Designing a minibinder against serine O-acetyltransferase from Bacteroides reticulotermitis

Target sequence: MDKKKGPGLYIGHGWGTVVNASSIGKNCIIYQNVTIGSRNLKEPIIGDNVVITAHAILLGDIKIGNGSKIGPGAVVVKDVPGNAVVVSPSPIIIKQDNEKVNIVLS

Starting binder sequence: SRRARLFRRFRAAVRAEAGPYGDVEQVGPYQVRLSFVDDDGVPYSMTFTLEADGEVAALMMADADEPNPEIEALHRDLFRRLEAWLAAQ

Computed backbone of the complex, before any changes:
Amino acid sequence: MDKKKGPGLYIGHGWGTVVNASSIGKNCIIYQNVTIGSRNLKEPIIGDNVVITAHAILLGDIKIGNGSKIGPGAVVVKDVPGNAVVVSPSPIIIKQDNEKVNIVLS
Amino acid sequence: SRRARLFRRFRAAVRAEAGPYGDVEQVGPYQVRLSFVDDDGVPYSMTFTLEADGEVAALMMADADEPNPEIEALHRDLFRRLEAWLAAQ
Repeated sequence: MDKKKGPGLYIGHGWGTVVNASSIGKNCIIYQNVTIGSRNLKEPIIGDNVVITAHAILLGDIKIGNGSKIGPGAVVVKDVPGNAVVVSPSPIIIKQDNEKVNIVLS
Repeated sequence: SRRARLFRRFRAAVRAEAGPYGDVEQVGPYQVRLSFVDDDGVPYSMTFTLEADGEVAALMMADADEPNPEIEALHRDLFRRLEAWLAAQ
């Protein structure tokens, strides 16, 4: 099942990006501080025309469908279908001036 | 080999299409990379590969927190131009 291992390609420069993918498709764009890494000795498969924005983390035996965009800071451990947009949840202030609050920063 | 002879023409095509935007250098047996820095000092690279099946692949890397739609559009345009060039061979 892992016969078509892409390069365990490490593209680390001062940008903090690590790419360890089974394969990466055509016309992809990867921003800084992206981690594409293995889990249980399996690496992600990245399709064609995928954009992976800054600080995203893609781990393990997953497939990122063609034309999809991975939003900034998203942690992806499941397959993403084609032409999808993945976003991370917004941060939430849960304490201010030593009192409980619930303020979504969006 | 036929791929090697095609690659030499491919490399020249990448230099012609991408050279106006930055430094173009061969970085692998079938890979050519455009490198440049934008007006804010952000480095970009776009690596163009002549695949074994005779198709073009492209990968842009950016040392940037914020997407740059203009440079993304350039990447897509260069990829399409190289695909068109290859189809005309």

All structures and binding outcomes described here were predicted by computation rather than measured.

1. The first variant combined A58L and M61Y in binder strand 4. A58 had made backbone hydrogen bonds with target N27 and C28, and M61 had rested against target I11, T17 and I30. The pair was predicted to weaken binding and was dropped. L58 kept the backbone bonds, while Y61 exchanged I11 and T17 for V19. Binder P43 lost target W15, and binder N68 lost its backbone bond to target Y31. The rigid ring may have fitted less well than flexible methionine.

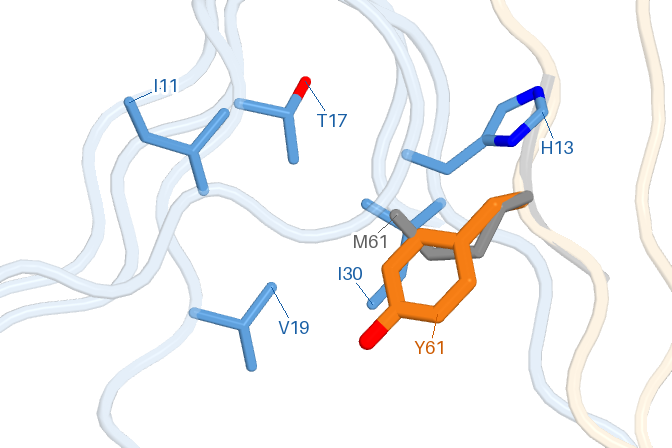
M61Y near target I11, T17, V19 and I30, with the old side chain gray, the new one orange and target residues blue. Here and below, any dashes link polar atoms that lie close in one sampled model; the text counts only contacts that most of the models share.

2. L59S and A64H were tried together. L59, in strand 4, had lain against target C28 and I30, while loop residue A64 had touched target Y31 and bonded to Q32 backbone to backbone. With both in the binder, predicted affinity fell sharply, and no reliable bound structure emerged. Serine probably left a hydrophobic patch uncovered, though histidine may also have crowded the loop.

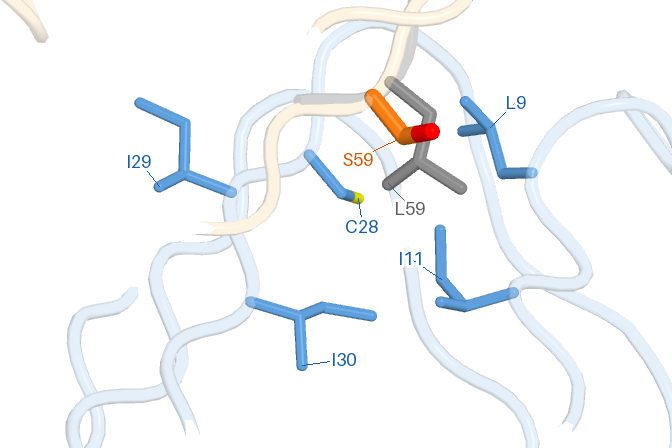
L59S beside target L9, I11, C28, I29 and I30.

3. Next came M60P and P67A. In strand 4, M60 had formed backbone hydrogen bonds with target C28 and I30 and covered I29 and Y31. Loop residue P67 had also met Y31. Applied to the starting design, the replacements strongly disfavored predicted binding, leaving the binder's placement uncertain. Proline lacks an amide hydrogen and distorts strands, so it plausibly broke the pairing between the two proteins.

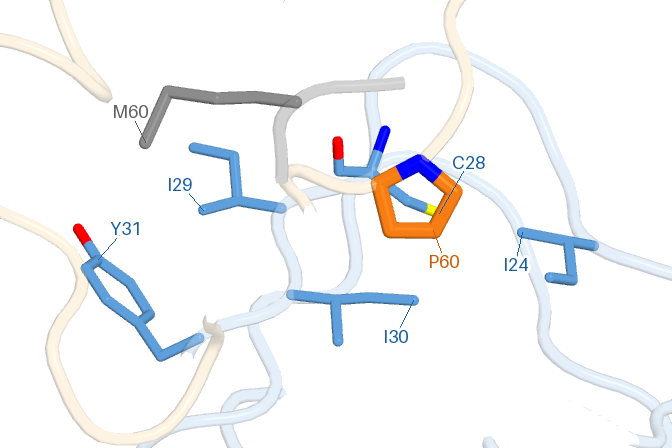
M60P near target C28, I29, I30 and Y31, with the variant overlaid on the earlier design's pose.

4. M61V and A64N changed the methionine against target I11, T17 and I30 and the alanine beside target Y31 and Q32. The computed verdict on this pair was very unfavorable. V61 reached only I11, and N64 retained a backbone bond to Q32 but left Y31. Valine was probably too short to span the surface that methionine had covered, and the polar asparagine may have been a poorer neighbor for the tyrosine ring.

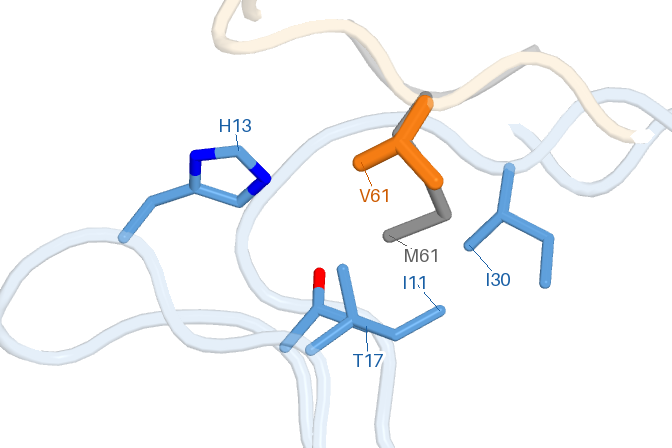
M61V with target I11, H13, T17 and I30.

5. A58G was paired with F79L. A58 had bonded to the backbone of target N27 and C28, and F79, in helix 2, had leaned on target K26 and N27. The variant weakened binding in the prediction. G58 preserved the backbone bonds, but L79 touched only N27, and binder H75 lost its bond to the backbone of target C28. Leucine offers less surface than phenylalanine, and glycine can loosen a strand, so either could have been responsible.

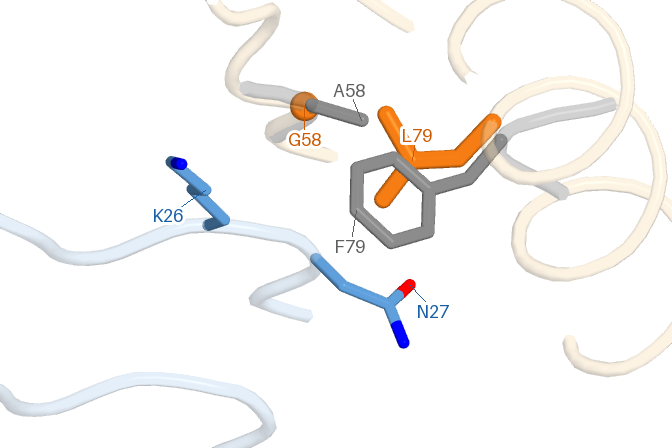
A58G and F79L alongside target K26 and N27.

6. P43K, in strand 3, and D63E, in the loop after strand 4, replaced two residues that had both touched target W15. When they were put into the binder, predicted affinity rose, and this variant became the best design so far. K43 and E63 both still met W15, so the contacts did not explain the gain. Their longer aliphatic stems may have covered the indole ring better, or removing proline may have steadied strand 3. Neither replacement was tested alone.

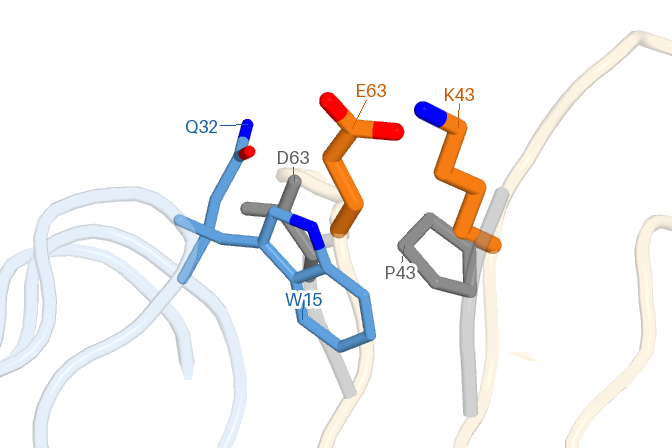
D63E and P43K with target W15 and Q32.

7. M61F and A64D were made next. In the updated design, M61 had sat against target W15 and T17, and A64 against target Y31. Applied to the best design so far, the pair disfavored modelled binding. F61 kept both neighbors and added V19 and I30, but D64 only grazed Y31, Q32 and A54, and binder P67 came away from Y31. The wider reach of phenylalanine apparently did not make up for a disturbed loop.

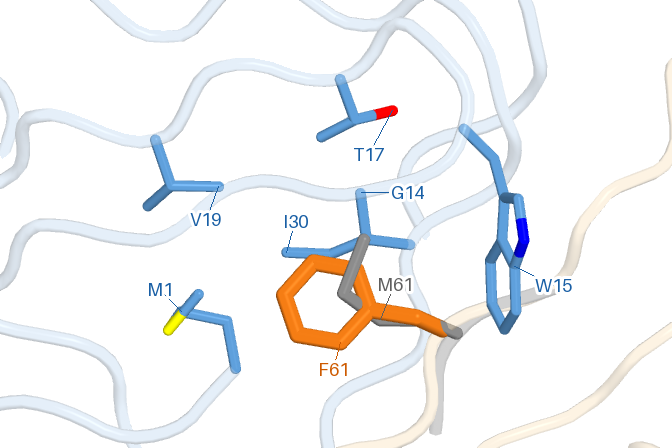
M61F among target residues including W15, T17, V19 and I30.

8. This variant carried A62R and R76Q. A62, in strand 4, had made backbone hydrogen bonds with target I30 and Q32 and touched Y31. R76, in helix 2, had only brushed target N27, I29 and V51. The predicted verdict was strongly unfavorable, and the model could not place the binder with confidence. Arginine at 62 was the likelier cause, since it put a long, charged side chain where the two backbones came close together.

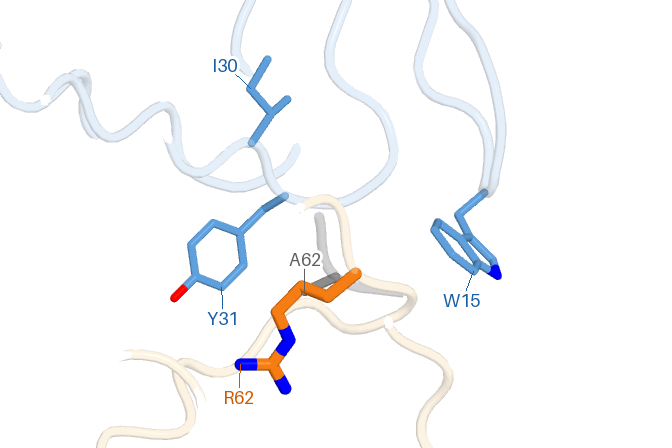
A62R next to target W15, I30 and Y31.

9. K43W and P67R replaced the strand 3 lysine against target W15 and the loop proline against target Y31. They were predicted to weaken binding. W43 made only marginal contact with W15, so no useful stacking of the two tryptophans appeared. R67 kept Y31 and reached target T53 and K69. Bringing arginine near that lysine may have caused repulsion, and losing proline may have made the loop more mobile.

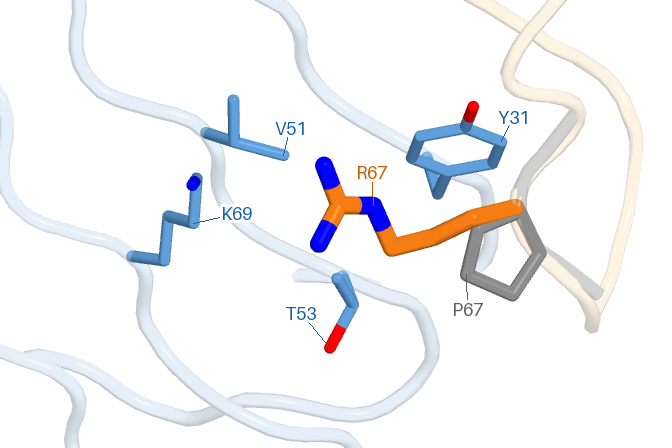
P67R with target Y31, V51, T53 and K69.

10. L59P and M61L both fell in strand 4, where L59 had contacted target C28 and I30, and M61 had contacted target W15 and T17. With these replacements, computed affinity dropped steeply and no dependable complex was found. Proline probably bent the strand in the middle of its pairing with the target. The effect of leucine at 61 could not be separated from this.

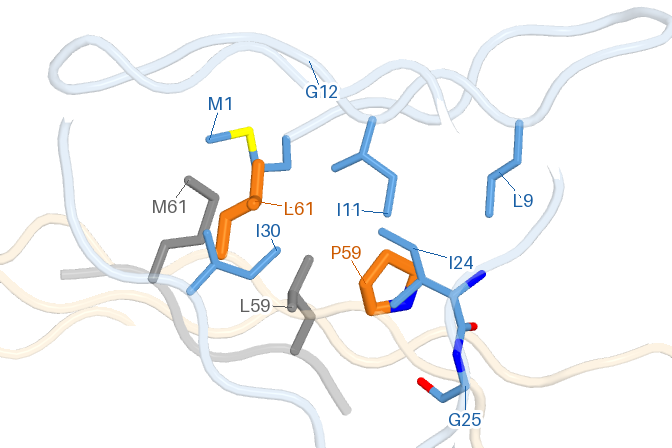
M61L and L59P near target L9, I11 and I30, with the variant superimposed on the earlier design's pose.

11. D65E was combined with E72L. Loop residue D65 had hydrogen-bonded to target Q32 and H55. E72, in helix 2, had lain against target I29 and Y31 and hydrogen-bonded to the tyrosine. Applied to the best design so far, the pair heavily disfavored predicted binding. E65 touched both partners but bonded only to H55, and L72 kept only I29. Binder A62, A64 and N68 also lost their contacts with Y31, although A64 gained a backbone bond to Q32. The original carboxylates had probably helped hold the binder around Y31.

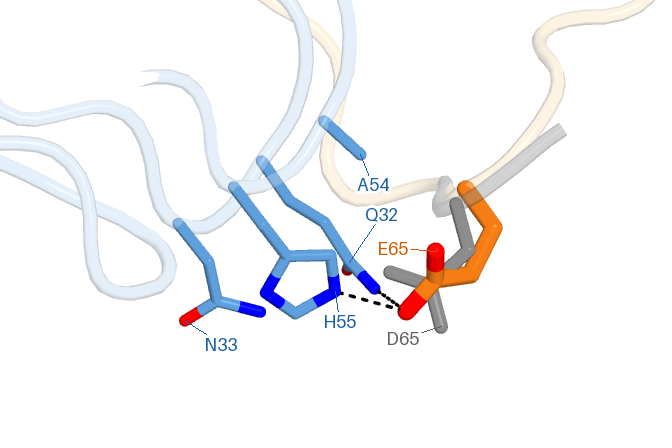
D65E beside target Q32, N33, A54 and H55.

12. A62Y and P67N altered two residues that had touched target Y31, with A62 also pairing with the backbone of target I30 and Q32. For this combination, the modelled verdict was very unfavorable, and the binding arrangement was left unresolved. As with arginine, a large side chain at 62 may have forced the strands apart, while asparagine could have relaxed the loop.

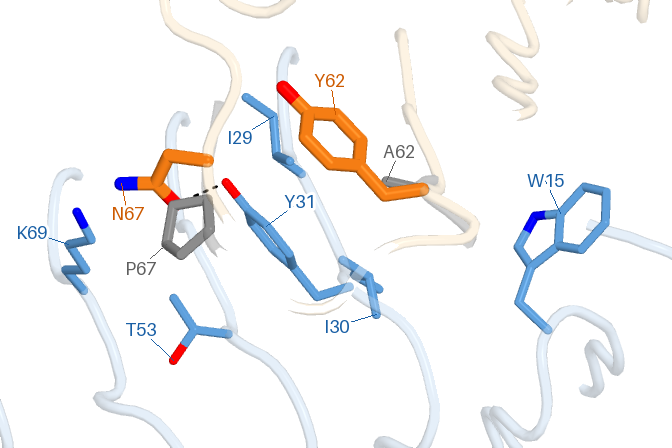
A62Y and P67N with target residues including W15, I30, Y31 and K69.

13. A57Y and A64Y put tyrosines in place of two alanines, one in strand 4 against target K26 and the other in the loop against target Y31. They greatly weakened predicted binding. Y57 kept K26 and spread over target K5, G6, P7 and G25. Y64 made a backbone bond to Q32, but both it and binder P67 lost Y31. The added contacts at the periphery seemed to be worth less than a close fit around Y31.

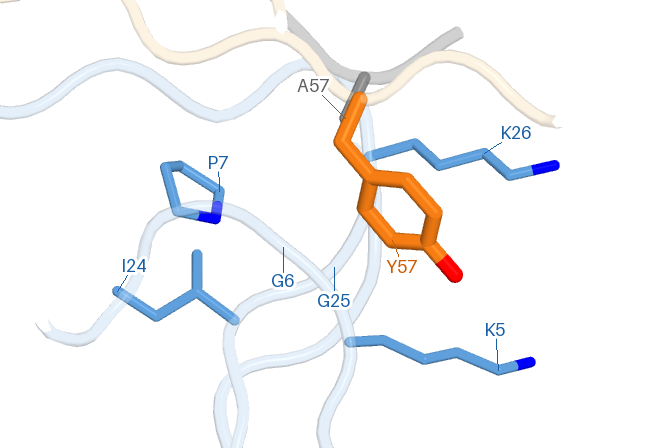
A57Y near target K5, G6, P7, G25 and K26.

14. E63D restored the original aspartate beside target W15. It came with H75F in helix 2, where histidine had touched target I29 and hydrogen-bonded to N27 and the backbone of C28. When both were introduced, predicted affinity fell. D63 still met W15, and F75 touched the same three residues without the hydrogen bonds. Binder M61 gained target I11 and binder R76 bonded to N27, but binder N68 lost its bond to target Y31 and E72 no longer lay against that ring. The missing histidine bonds were a likely cost, as was the shorter side chain at 63.

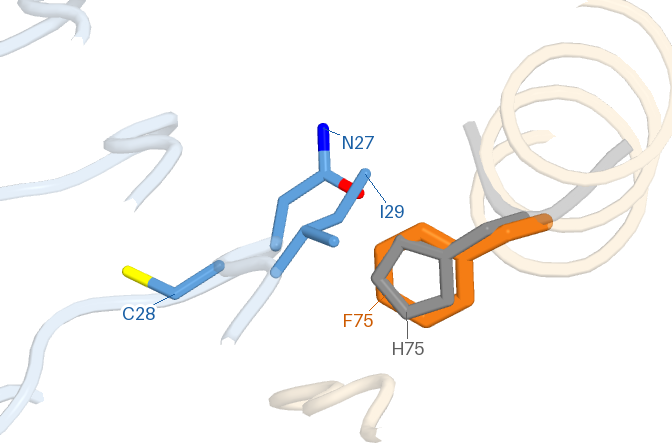
H75F with target N27, C28 and I29.

15. V56T and E63S replaced a strand 4 valine that had scarcely reached target K26 and the glutamate against target W15. Applied to the best design so far, they strongly disfavored computed binding, and no trustworthy pose was obtained. Serine may have been too short to cover W15, or threonine may have unsettled the binder's fold. The earlier contacts did not account for so large a loss.

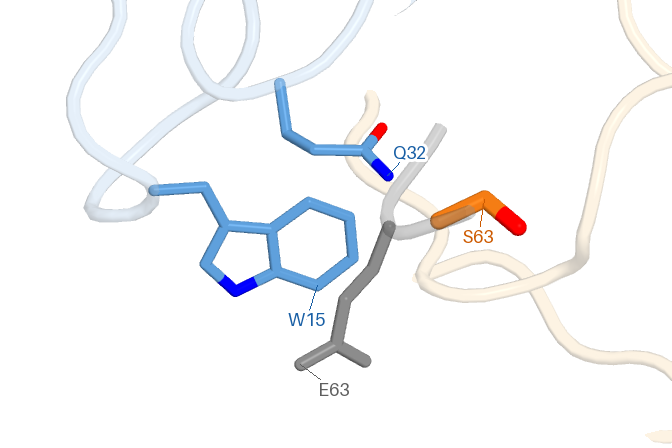
E63S beside target W15 and Q32.

16. R33T was tried with A62Q. R33, in strand 2, had been in slight contact with target M1, and A62 had bonded to the backbone of target I30 and Q32 and touched Y31. The predicted verdict here was highly unfavorable, with no well-defined complex. Glutamine thus fared like arginine and tyrosine at 62. Each had come with another replacement, but the shared result suggested little room for more than a methyl group.

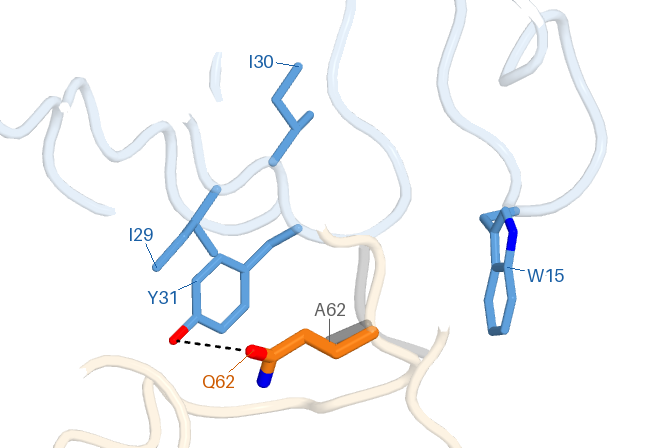
A62Q with target W15, I29, I30 and Y31.

17. E51Q and R76T followed. E51, in strand 3, had made no lasting contact with the target, and R76, in helix 2, had only skimmed target N27, I29 and V51. The pair was predicted to strengthen binding and was carried forward in the new best design so far. T76 sat against N27 and hydrogen-bonded to it, Q51 lightly touched target K26, and binder D65 gained contact with target A54. The short hydroxyl-bearing threonine probably suited N27 better than a mobile arginine, although Q51 may have contributed.

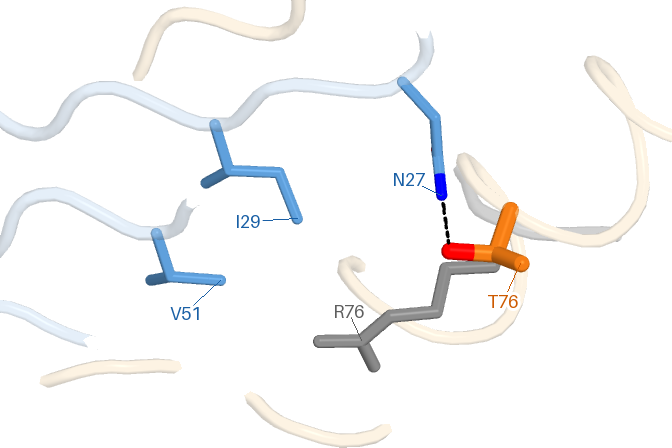
R76T near target N27, I29 and V51.

18. M61E and T76A replaced the methionine against target W15 and T17 and the threonine bonded to target N27. With them in the binder, modelled affinity fell. E61 kept only W15, and A76 lost the hydrogen bond and hardly reached N27. A charge probably suited the largely nonpolar surface around position 61 poorly, and alanine had no hydroxyl to offer the asparagine.

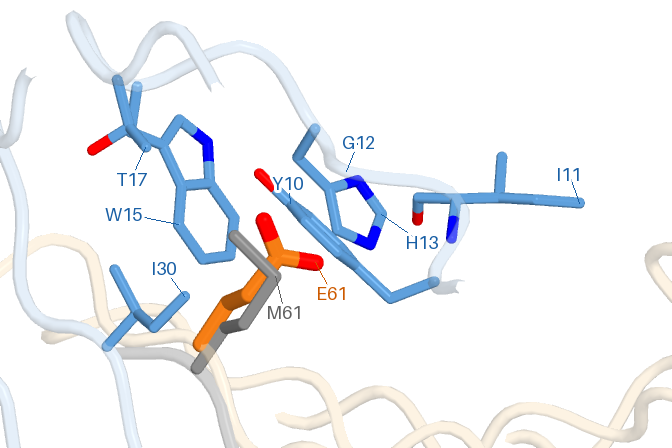
M61E among target residues including I11, W15, T17 and I30.

The best design overall was variant 17, which carried P43K, E51Q, D63E and R76T and was predicted to bind far better than the starting design. Its interface was modelled with confidence and included salt bridges from binder R33 to target D2 and from binder E55 to target K26.

Final binder sequence: SRRARLFRRFRAAVRAEAGPYGDVEQVGPYQVRLSFVDDDGVKYSMTFTLQADGEVAALMMAEADEPNPEIEALHTDLFRRLEAWLAAQ

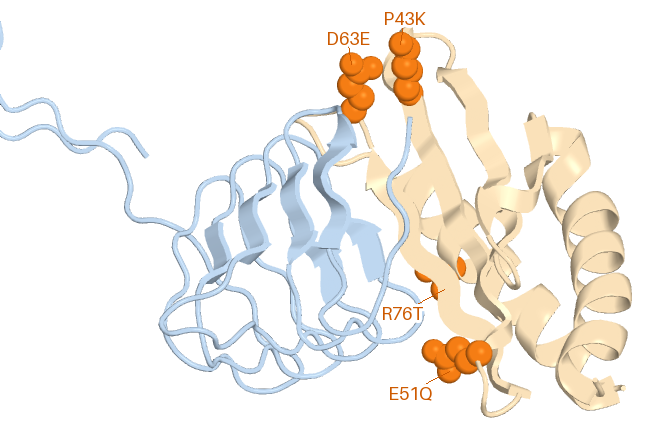
The whole final complex, with the target pale blue, the binder pale orange and side chains that differ from the start as orange spheres.

For this target, the predictions favored a binder strand paired with target N27 to Q32 through the backbone of A58, M60 and A62. They favored hydrophobic leucine at binder position 59, flexible methionine at 61 and small alanines at 62 and 64. Target W15 was best served by the long side chains of binder K43 and E63. Target Y31 was enclosed by binder A62, A64, P67 and the hydrogen-bonding E72, while the short carboxylate of binder D65 bridged target Q32 and H55. In helix 2, polar H75 and T76 suited target N27, and aromatic F79 covered K26 and N27.

The predictions argued against proline in the pairing strand, larger residues at 62 or 64, charge at 61, and nonpolar substitutes for the hydrogen-bonding residues at 72, 75 and 76. Extra contacts from bulky side chains did not pay when the fit around target Y31 suffered. Because every variant held two replacements, these single-position preferences remained inferences.